# Shaping a minibinder against an HK97 gp10 family phage protein

Our target was an HK97 gp10 family phage protein, or possibly one domain of it. Its site combined hydrophobic helix surfaces, an exposed strand edge, an acidic patch and loops near both ends of the chain.

Target sequence: MKNTYDDIDKLLKDMRSDIEDTLSKEVFEEVRDIEMEHVYRDVLSTYSPKIYDRRGTSGIDDPRNVIGYVKDMSLEVDNVTPFNDGYGTYNRGNDLADLINEGDGGASHLYYDFTGNFIQPRPFLDNTQEEIDKTDRVDRALEKGLKRRGHDIS

The 94-residue starting minibinder: MKITFGSIVERARRRGYDFFSGRYDVVGFNQVLAGNALAKIDEENLKKFIEKVRKNREKHLREAREIAEKLGEDPDEAEEAMDELIEFVINYKR

Predicted starting complex, target first:
Amino acid sequence: MKNTYDDIDKLLKDMRSDIEDTLSKEVFEEVRDIEMEHVYRDVLSTYSPKIYDRRGTSGIDDPRNVIGYVKDMSLEVDNVTPFNDGYGTYNRGNDLADLINEGDGGASHLYYDFTGNFIQPRPFLDNTQEEIDKTDRVDRALEKGLKRRGHDIS
Amino acid sequence: MKITFGSIVERARRRGYDFFSGRYDVVGFNQVLAGNALAKIDEENLKKFIEKVRKNREKHLREAREIAEKLGEDPDEAEEAMDELIEFVINYKR
């Protein structure tokens, strides 16, 4: 039975716990949904690139490759879709999402040592961030999650 | 990508979205959450909690500044936000 606080820091800890749980669930799920919409719109509908494989279980369109970490009232969302180029030069963990987003002229130095830019940017990550910034989708997800946890934030 | 709780609240406030029923800033949002928690405390424990918060006010303000400095945030704003939360708690009535 939680009906006392020794100090204001314990009150804040309980508030933080509910916020961080909401970030890790309702907010994360909305971000993942937004990102998958942009994978479809910005990547799959525009190209059939040689480096993309539509097998479904390990491809850029698999929502299981979108992971979230919550720490210090922050949600970090990463696309960790694995990438192998067939030459044994793959060496940057979760590089497929960055390669697709930036194209071969982007920030990945090891993969872009090849001459010639063969992959055009399909900035689905940037477009995901833009939709988050310009709409209220994650804001409503936060509200929904806090209401589920007993907070009337009206 | 990185999404903070504060960025969500501030974005909603700037846009005037009415999904927090008019509470659009972090200070107001914190007071709503604190009020919900305080409403669950029995009268005797609530009085003890309020007195402890009042007694430790200066400590709480100092700690809020220290945390903000570690996070690269504005310590004056953090102290003000904590002070407003403390004022809400101290003056809380059912």
């Amino acid at each position: 039975m939680k009906n006392t606080y020794d100090d204001i820091d314990k009150l804040l800890k309980d508030m933080r716990s509910d916020i961080e749980d909401t970030l890790s669930k309702e907010v994360f799920e909305e971000v993942r949904d937004i990102e998958m919409e942009h994978v479809y719109r910005d990547v799959l509908s525009t190209y059939s690139p040689k480096i993309y494989d539509r097998r479904g279980t390990s491809g850029i369109d698999d929502p299981r490759n979108v992971i979230g970490y919550v720490k210090d009232m922050s949600l970090e969302v990463d696309n960790v879709t694995p990438f192998n180029d067939g030459y044994g030069t793959y060496n940057r963990g979760n590089d497929l999402a960055d390669l697709i987003n930036e194209g071969d002229g982007g920030a990945s130095h090891l993969y872009y040592d090849f001459t010639g830019n063969f992959i055009q940017p399909r900035p689905f990550l940037d477009n995901t961030q833009e939709e988050i910034d310009k709409t209220d989708r994650v804001d409503r997800a936060l509200e929904k999650g806090l209401k589920r946890r007993g907070h009337d934030i009206s | 990508m990185k999404i903070t709780f504060g960025s969500i609240v501030e974005r909603a406030r700037r846009r005037g979205y009415d999904f927090f029923s008019g509470r659009y800033d972090v200070v107001g949002f914190n007071q709503v959450l604190a009020g919900n928690a305080l409403a669950k405390i029995d009268e005797e424990n609530l009085k003890k909690f309020i007195e402890k918060v009042r007694k430790n006010r200066e400590k709480h303000l100092r700690e809020a500044r220290e945390i903000a400095e570690k996070l690269g945030e504005d310590p004056d704003e953090a102290e003000e936000a904590m002070d407003e939360l403390i004022e809400f708690v101290i003056n809380y009535k059912r």

Every structure and outcome here was computed from models of the interface, and none was measured. In each round, a script altered the best binder so far, which we will call the parent sequence.

## Round 1: Ser21Asp/Asn30Leu

Binder loop residue Ser21 grazed target Ile153 and Ser154, while Asn30, in helix 2, rested against target Met15. The variant was predicted to bind far more tightly than the starting design.

Asp21 made no steady contact, and Leu30 stayed on Met15. Leucine plausibly suited that greasy neighbor better, although neither change was tested alone. Both were carried forward.

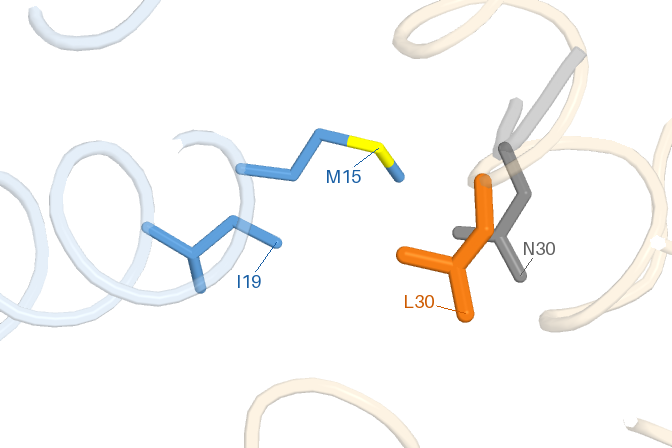
Asn30Leu beside target Met15 and Ile19, with the old side chain gray, the new one orange and target residues blue. In every panel, a dashed line is a polar contact in that particular model; only those that persist from model to model count as bonds in the text.

## Round 2: Phe19Gly/Val27Ser

Loop residue Phe19 touched target Asp139, Glu143 and Ile153; Val27, in helix 2, had no lasting partner. Introduced into the binder, the pair improved predicted affinity, and both joined the parent sequence.

Gly19 only skimmed the surface, but binder Phe20 now reached Glu143 and Ile153. Perhaps a smaller, more flexible neighbor let that ring settle in.

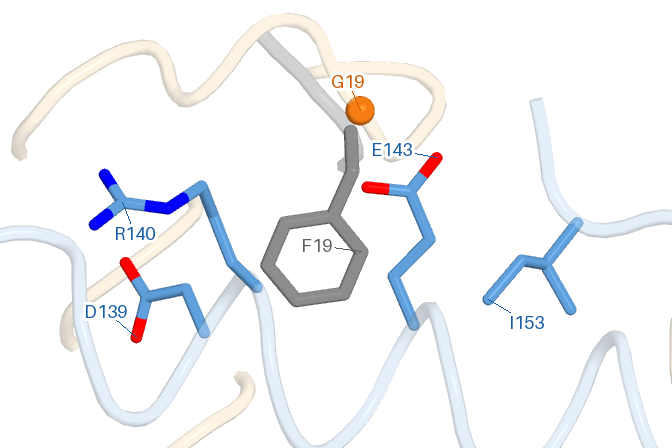
Phe19Gly beside target Asp139, Arg140, Glu143 and Ile153.

## Round 3: Gly19Phe/Leu30Asn

Here two original residues returned, replacing the lightly engaged Gly19 and the leucine on target Met15. The computed effect on binding was strongly unfavorable.

Phe19 regained target Glu143 and Ile153, but binder Phe20 lost target Leu142, and Asn30 put a polar amide back against Met15. Either could have hurt, and neither was kept.

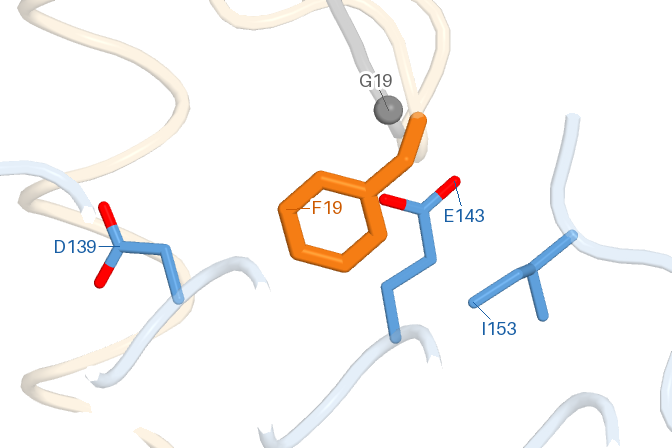
Gly19Phe beside target Asp139, Glu143 and Ile153.

## Round 4: Asp21Glu/Phe49Ile

By now, Asp21 shared a backbone hydrogen bond with target Ile153. Phe49, in helix 3, nestled among target Tyr5, Asp7, Ile8 and Leu11. Binding was expected to be much looser than for the parent sequence, which stood.

Glu21 moved close to like-charged target Glu143, and Ile49 merely brushed Asp7. Repulsion and lost packing may both have contributed.

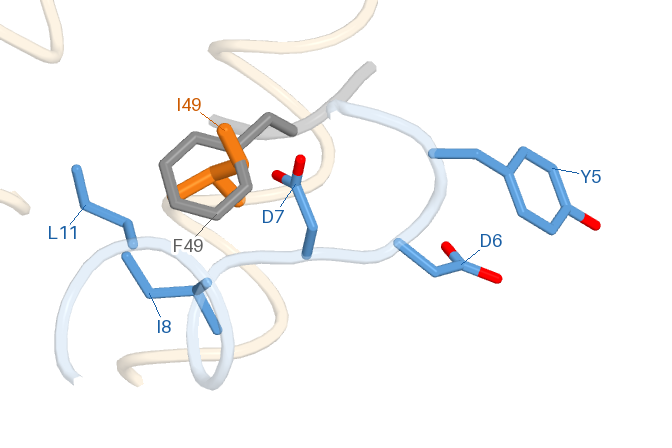
Phe49Ile beside target Tyr5, Asp7, Ile8 and Leu11.

## Round 5: Asn36Lys/Lys40Phe

In helix 2, Asn36 hydrogen-bonded to target His151, and Lys40 hardly reached target Asn3. Together, the changes badly compromised modelled affinity and were dropped.

Lys36 touched target His151 and Asp152 without that hydrogen bond, while Phe40 met target Met1. The new packing perhaps could not replace a well-placed amide.

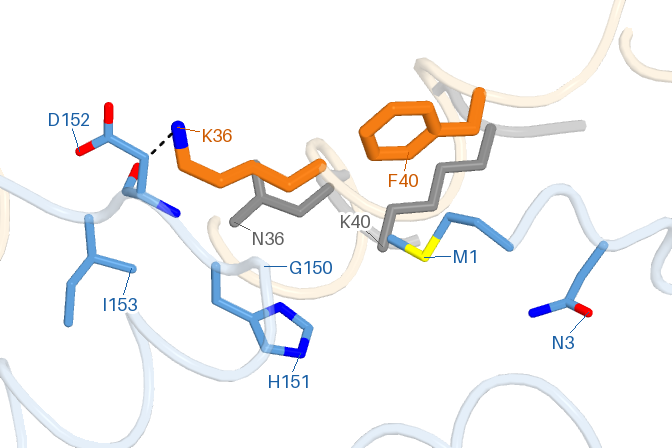
Asn36Lys/Lys40Phe beside target Met1, Asn3, His151 and Asp152.

## Round 6: Leu33His/Ala34Phe

On the same helix, Leu33 lay against target Met15, Ile19 and His151, and Ala34 against Met15. The predicted effect was heavily unfavorable, so both changes were discarded.

His33 hydrogen-bonded to His151 but left Ile19, and binder Asn36 lost His151. Although Phe34 added target Leu12, extra polarity and bulk probably disturbed this patch.

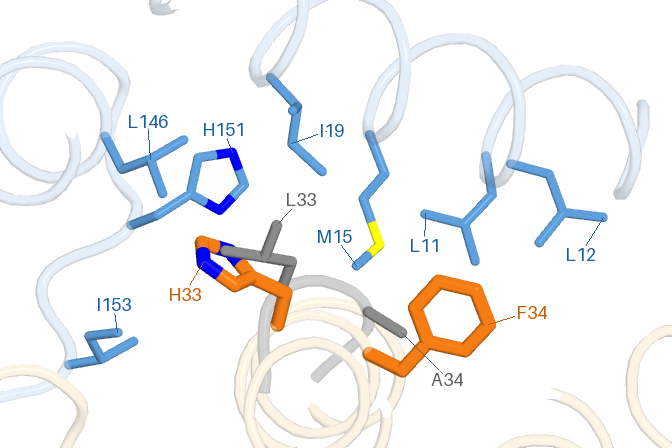
Leu33His/Ala34Phe beside target Leu12, Met15, Ile19 and His151.

## Round 7: Met1His/Ile3Asn

In the binder's strand, Met1 and Ile3 paired backbones with target Val77 and Leu75. Met1 also touched target Thr128, and Ile3 target Val31 and Ile132. The variant was modelled as a far looser binder and set aside.

The pose shifted: Asn3 now paired with Val77, His1 bonded to target Asp98, and binder Phe5 left target Ile19 and Met73. The hydrophobic side chains had probably held the strand in register.

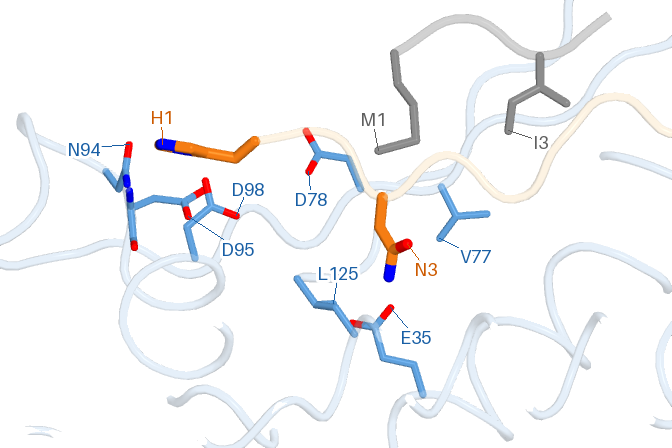
Met1His/Ile3Asn beside target Val77, Asp78 and Asp98, with the old binder laid onto the new pose.

## Round 8: Leu30Glu/Ile41Leu

Leu30 sat on target Met15, and loop residue Ile41 on target Asn3, Thr4 and Tyr5. With these changes, predicted affinity fell, and the parent sequence remained.

Both replacements kept their partners, though binder Met82 lost target Leu12. A charge against Met15 was a plausible cost.

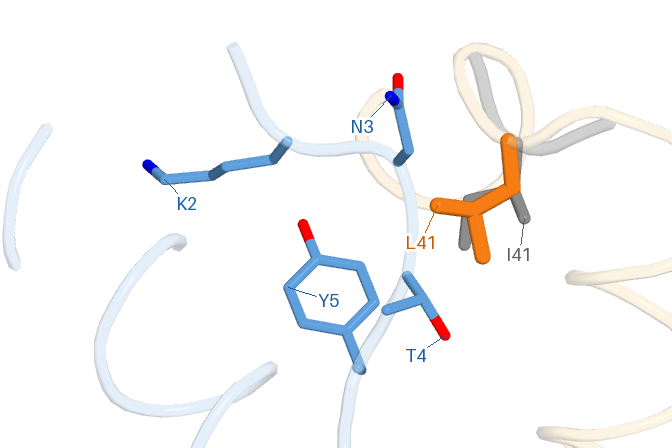
Ile41Leu beside target Asn3, Thr4 and Tyr5.

## Round 9: Ile3Val/Phe49Asn

Ile3 contacted target Val31 and Ile132, while Phe49 occupied the patch around target Tyr5 and Leu11. The computed effect was very unfavorable, and the pair was rejected.

Val3 preserved the strand pairing but lost Val31. Asn49 bonded to the backbone of target Ile8 yet gave up Tyr5 and Leu11, suggesting that a hydrogen bond was a poor trade for hydrophobic coverage.

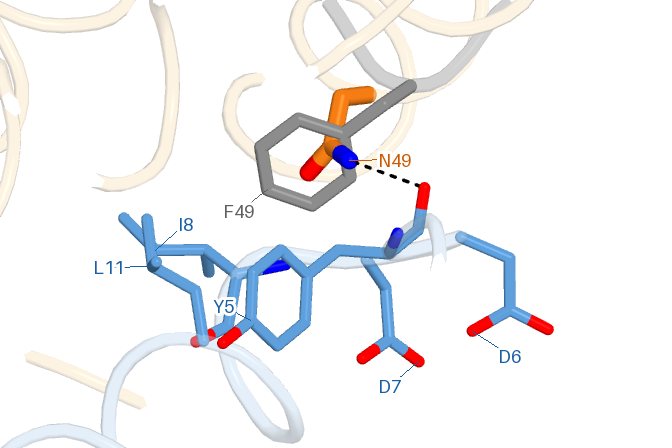
Phe49Asn beside target Tyr5, Asp7, Ile8 and Leu11.

## Round 10: Ala12Ser/Ala37Glu

Ala12, in helix 1, touched target Asp139; Ala37, in helix 2, touched target Tyr5. Predicted binding was looser, so the alanines stayed.

Both new residues hydrogen-bonded to those partners, but Glu37 approached target Asp14 and Asp18. Repulsion may have outweighed the added bonds.

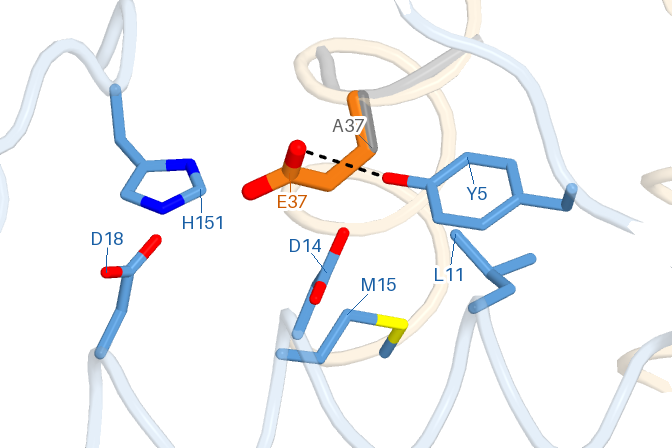
Ala37Glu beside target Tyr5, Asp14, Asp18 and His151.

## Round 11: Met1Leu/Tyr17Lys

Met1 leaned on target Thr128. Loop residue Tyr17 covered target Asp136, Asp139 and Arg140 and hydrogen-bonded to Glu143. Introducing the pair sharply reduced computed affinity, and it went no further.

Leu1 kept its backbone pairing and added target Gln129, whereas Lys17 found no stable partner. Positive charge apparently could not stand in for the ring, though Leu1 may have shared the blame.

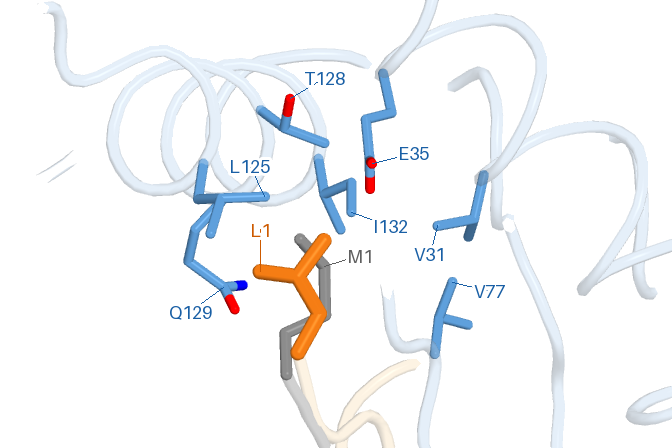
Met1Leu beside target Val77, Thr128 and Gln129.

## Round 12: Phe49Trp/Lys52Arg

In helix 3, Phe49 spanned target Tyr5, Asp7, Ile8 and Leu11, and Lys52 bonded to the backbone of target Asp6. The modelled effect on binding was unfavorable; neither change was retained.

Trp49 held Asp7 and Leu11, Arg52 moved to Asp7, and binder Ala37 and Ile41 lost Tyr5. The larger side chains may have displaced the target's loop.

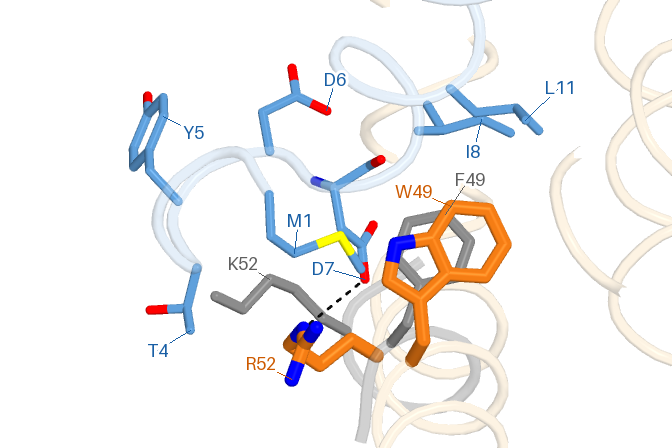
Phe49Trp/Lys52Arg beside target Tyr5, Asp6, Asp7 and Leu11.

## Round 13: Phe5Tyr/Met82Leu

Phe5, in helix 1, sat among target Ile19, Met73 and Leu142; Met82, in helix 4, met target Ile8 and Leu12. The variant was expected to bind far more loosely and was dropped.

Tyr5 lost Leu142, and Leu82 only grazed Leu12. A hydroxyl in a nonpolar pocket, leucine's shorter reach, or both could explain this.

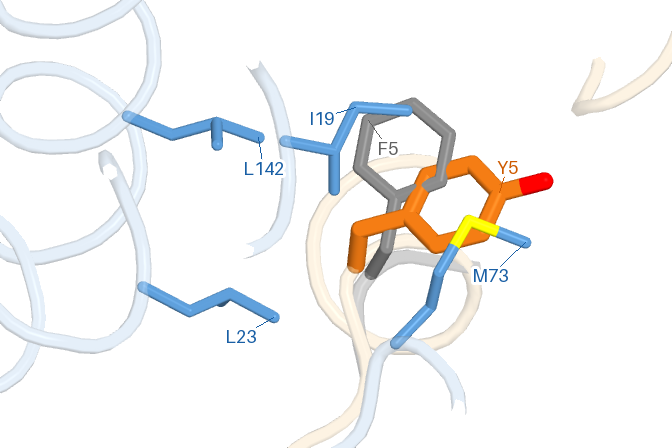
Phe5Tyr beside target Ile19, Leu23, Met73 and Leu142.

## Round 14: Ile8Asn/Leu30Gln

The binder's own Ile8, in helix 1, pressed against target Val27, Val138 and Leu142, and Leu30 against target Met15. These changes severely compromised predicted affinity and were discarded.

No reliable binding arrangement emerged, so we could not read new contacts. Making two hydrophobic contact residues polar was the likely cause.

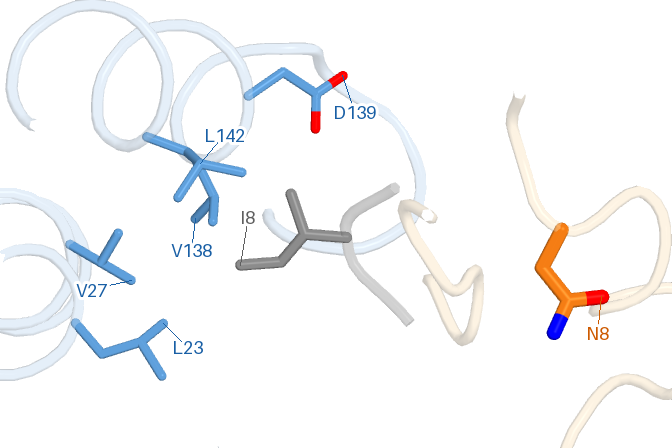
Ile8Asn beside target Val27, Val138 and Leu142, with the variant laid onto the earlier design's pose.

## Round 15: Met1Asn/Lys2Leu

Back on the strand, Met1 touched target Thr128, while Lys2 skimmed target Ser74, Leu75 and Glu76. The computed effect was strongly unfavorable, leaving the parent sequence in place.

Asn1 kept the backbone pairing but exchanged Thr128 for a hydrogen bond to target Gln129; Leu2 settled on Glu76. Losing methionine's packing seemed the likelier cost.

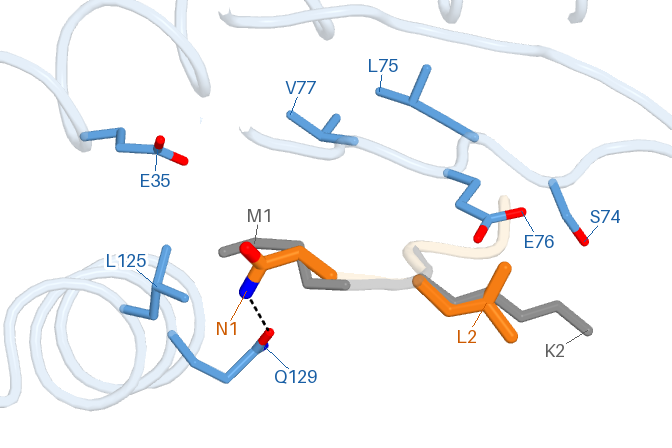
Met1Asn/Lys2Leu beside target Glu76, Val77 and Gln129.

## Round 16: Met1Tyr/Leu30Ile

Met1 engaged target Val77 and Thr128, and Leu30 target Met15. Predicted binding was much looser, and the pair was rejected.

Tyr1 packed broadly and hydrogen-bonded to target Glu35 and Thr128, while Ile30 kept Met15. Binder Asn36 lost its hydrogen bond to target His151, and Met82 its contact with target Leu12, but the contacts did not readily explain so large a decline.

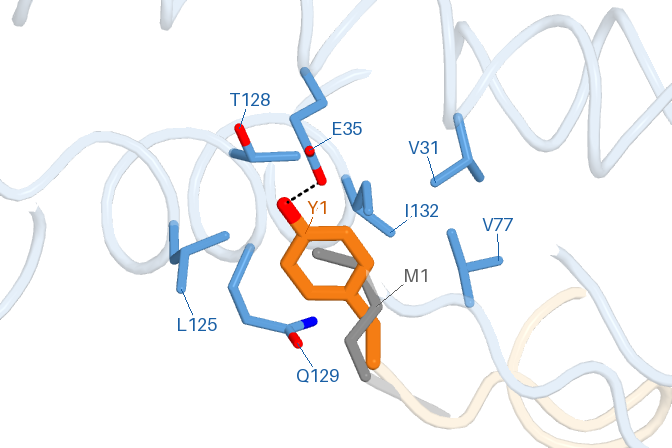
Met1Tyr beside target Val31, Glu35, Val77 and Thr128.

## Round 17: Lys2Leu/Arg11His

Lys2 lightly touched the target's strand. Arg11, in helix 1, formed a salt bridge with target Asp139 and bonded to the backbone of target Ile132 and Thr135. With both changes, predicted affinity was roughly conserved, and the parent sequence stayed.

Leu2 again met target Glu76. His11 hydrogen-bonded to Asp139 and the target backbone, perhaps replacing arginine's role. Unless His11 masked a penalty from Leu2, this pointed to Met1Asn as the trouble in round 15.

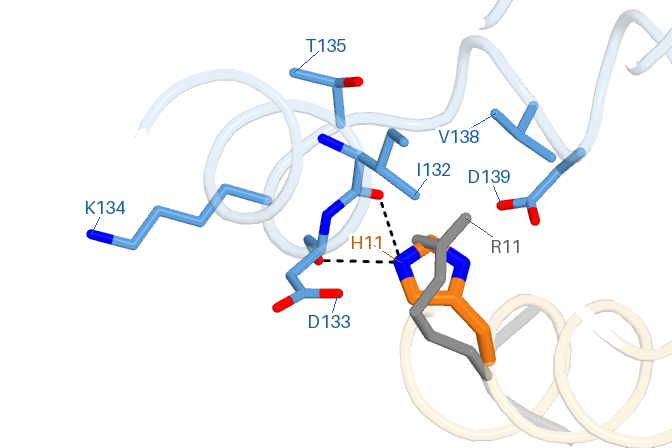
Arg11His beside target Ile132, Asp133, Thr135 and Asp139.

## The resulting design

The overall best came from round 2 and carried Phe19Gly/Ser21Asp/Val27Ser/Asn30Leu. It was predicted to bind far better than the start, with a confidently modelled interface.

Final sequence: MKITFGSIVERARRRGYDGFDGRYDVSGFLQVLAGNALAKIDEENLKKFIEKVRKNREKHLREAREIAEKLGEDPDEAEEAMDELIEFVINYKR

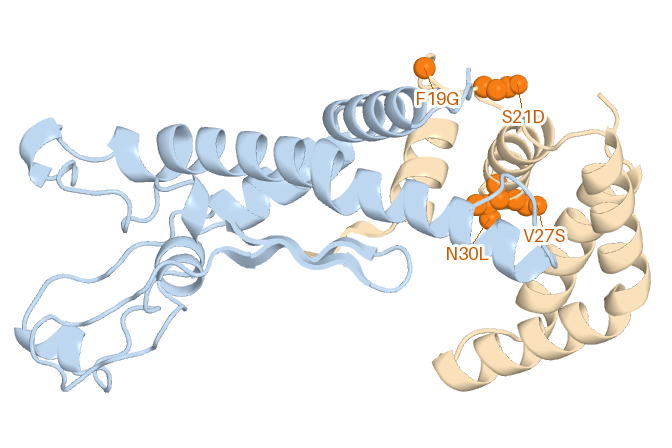
The final complex, with the target pale blue, the binder pale orange and side chains that differ from the start as orange spheres.

## What this target wants from a binder

Because changes came in pairs, single-position preferences remained inferences. The predictions favored a binder strand paired with target Leu75 and Val77 and anchored by Met1 and Ile3, followed by nonpolar Phe5 and Ile8 against target Leu142. They favored leucines at binder positions 30 and 33 over target Met15, with Phe49 and Met82 around target Ile8.

Elsewhere on the binder, they preferred aromatic Tyr17 on the acidic patch, glycine beside Phe20, an amide at 36 for target His151 and a small, uncharged residue at 37. Position 11 appeared to accept either arginine or histidine as a hydrogen-bond donor.

The predictions argued against polar groups on hydrophobic patches, glutamates near target carboxylates and resizing snugly fitted side chains, even when the replacement added hydrogen bonds.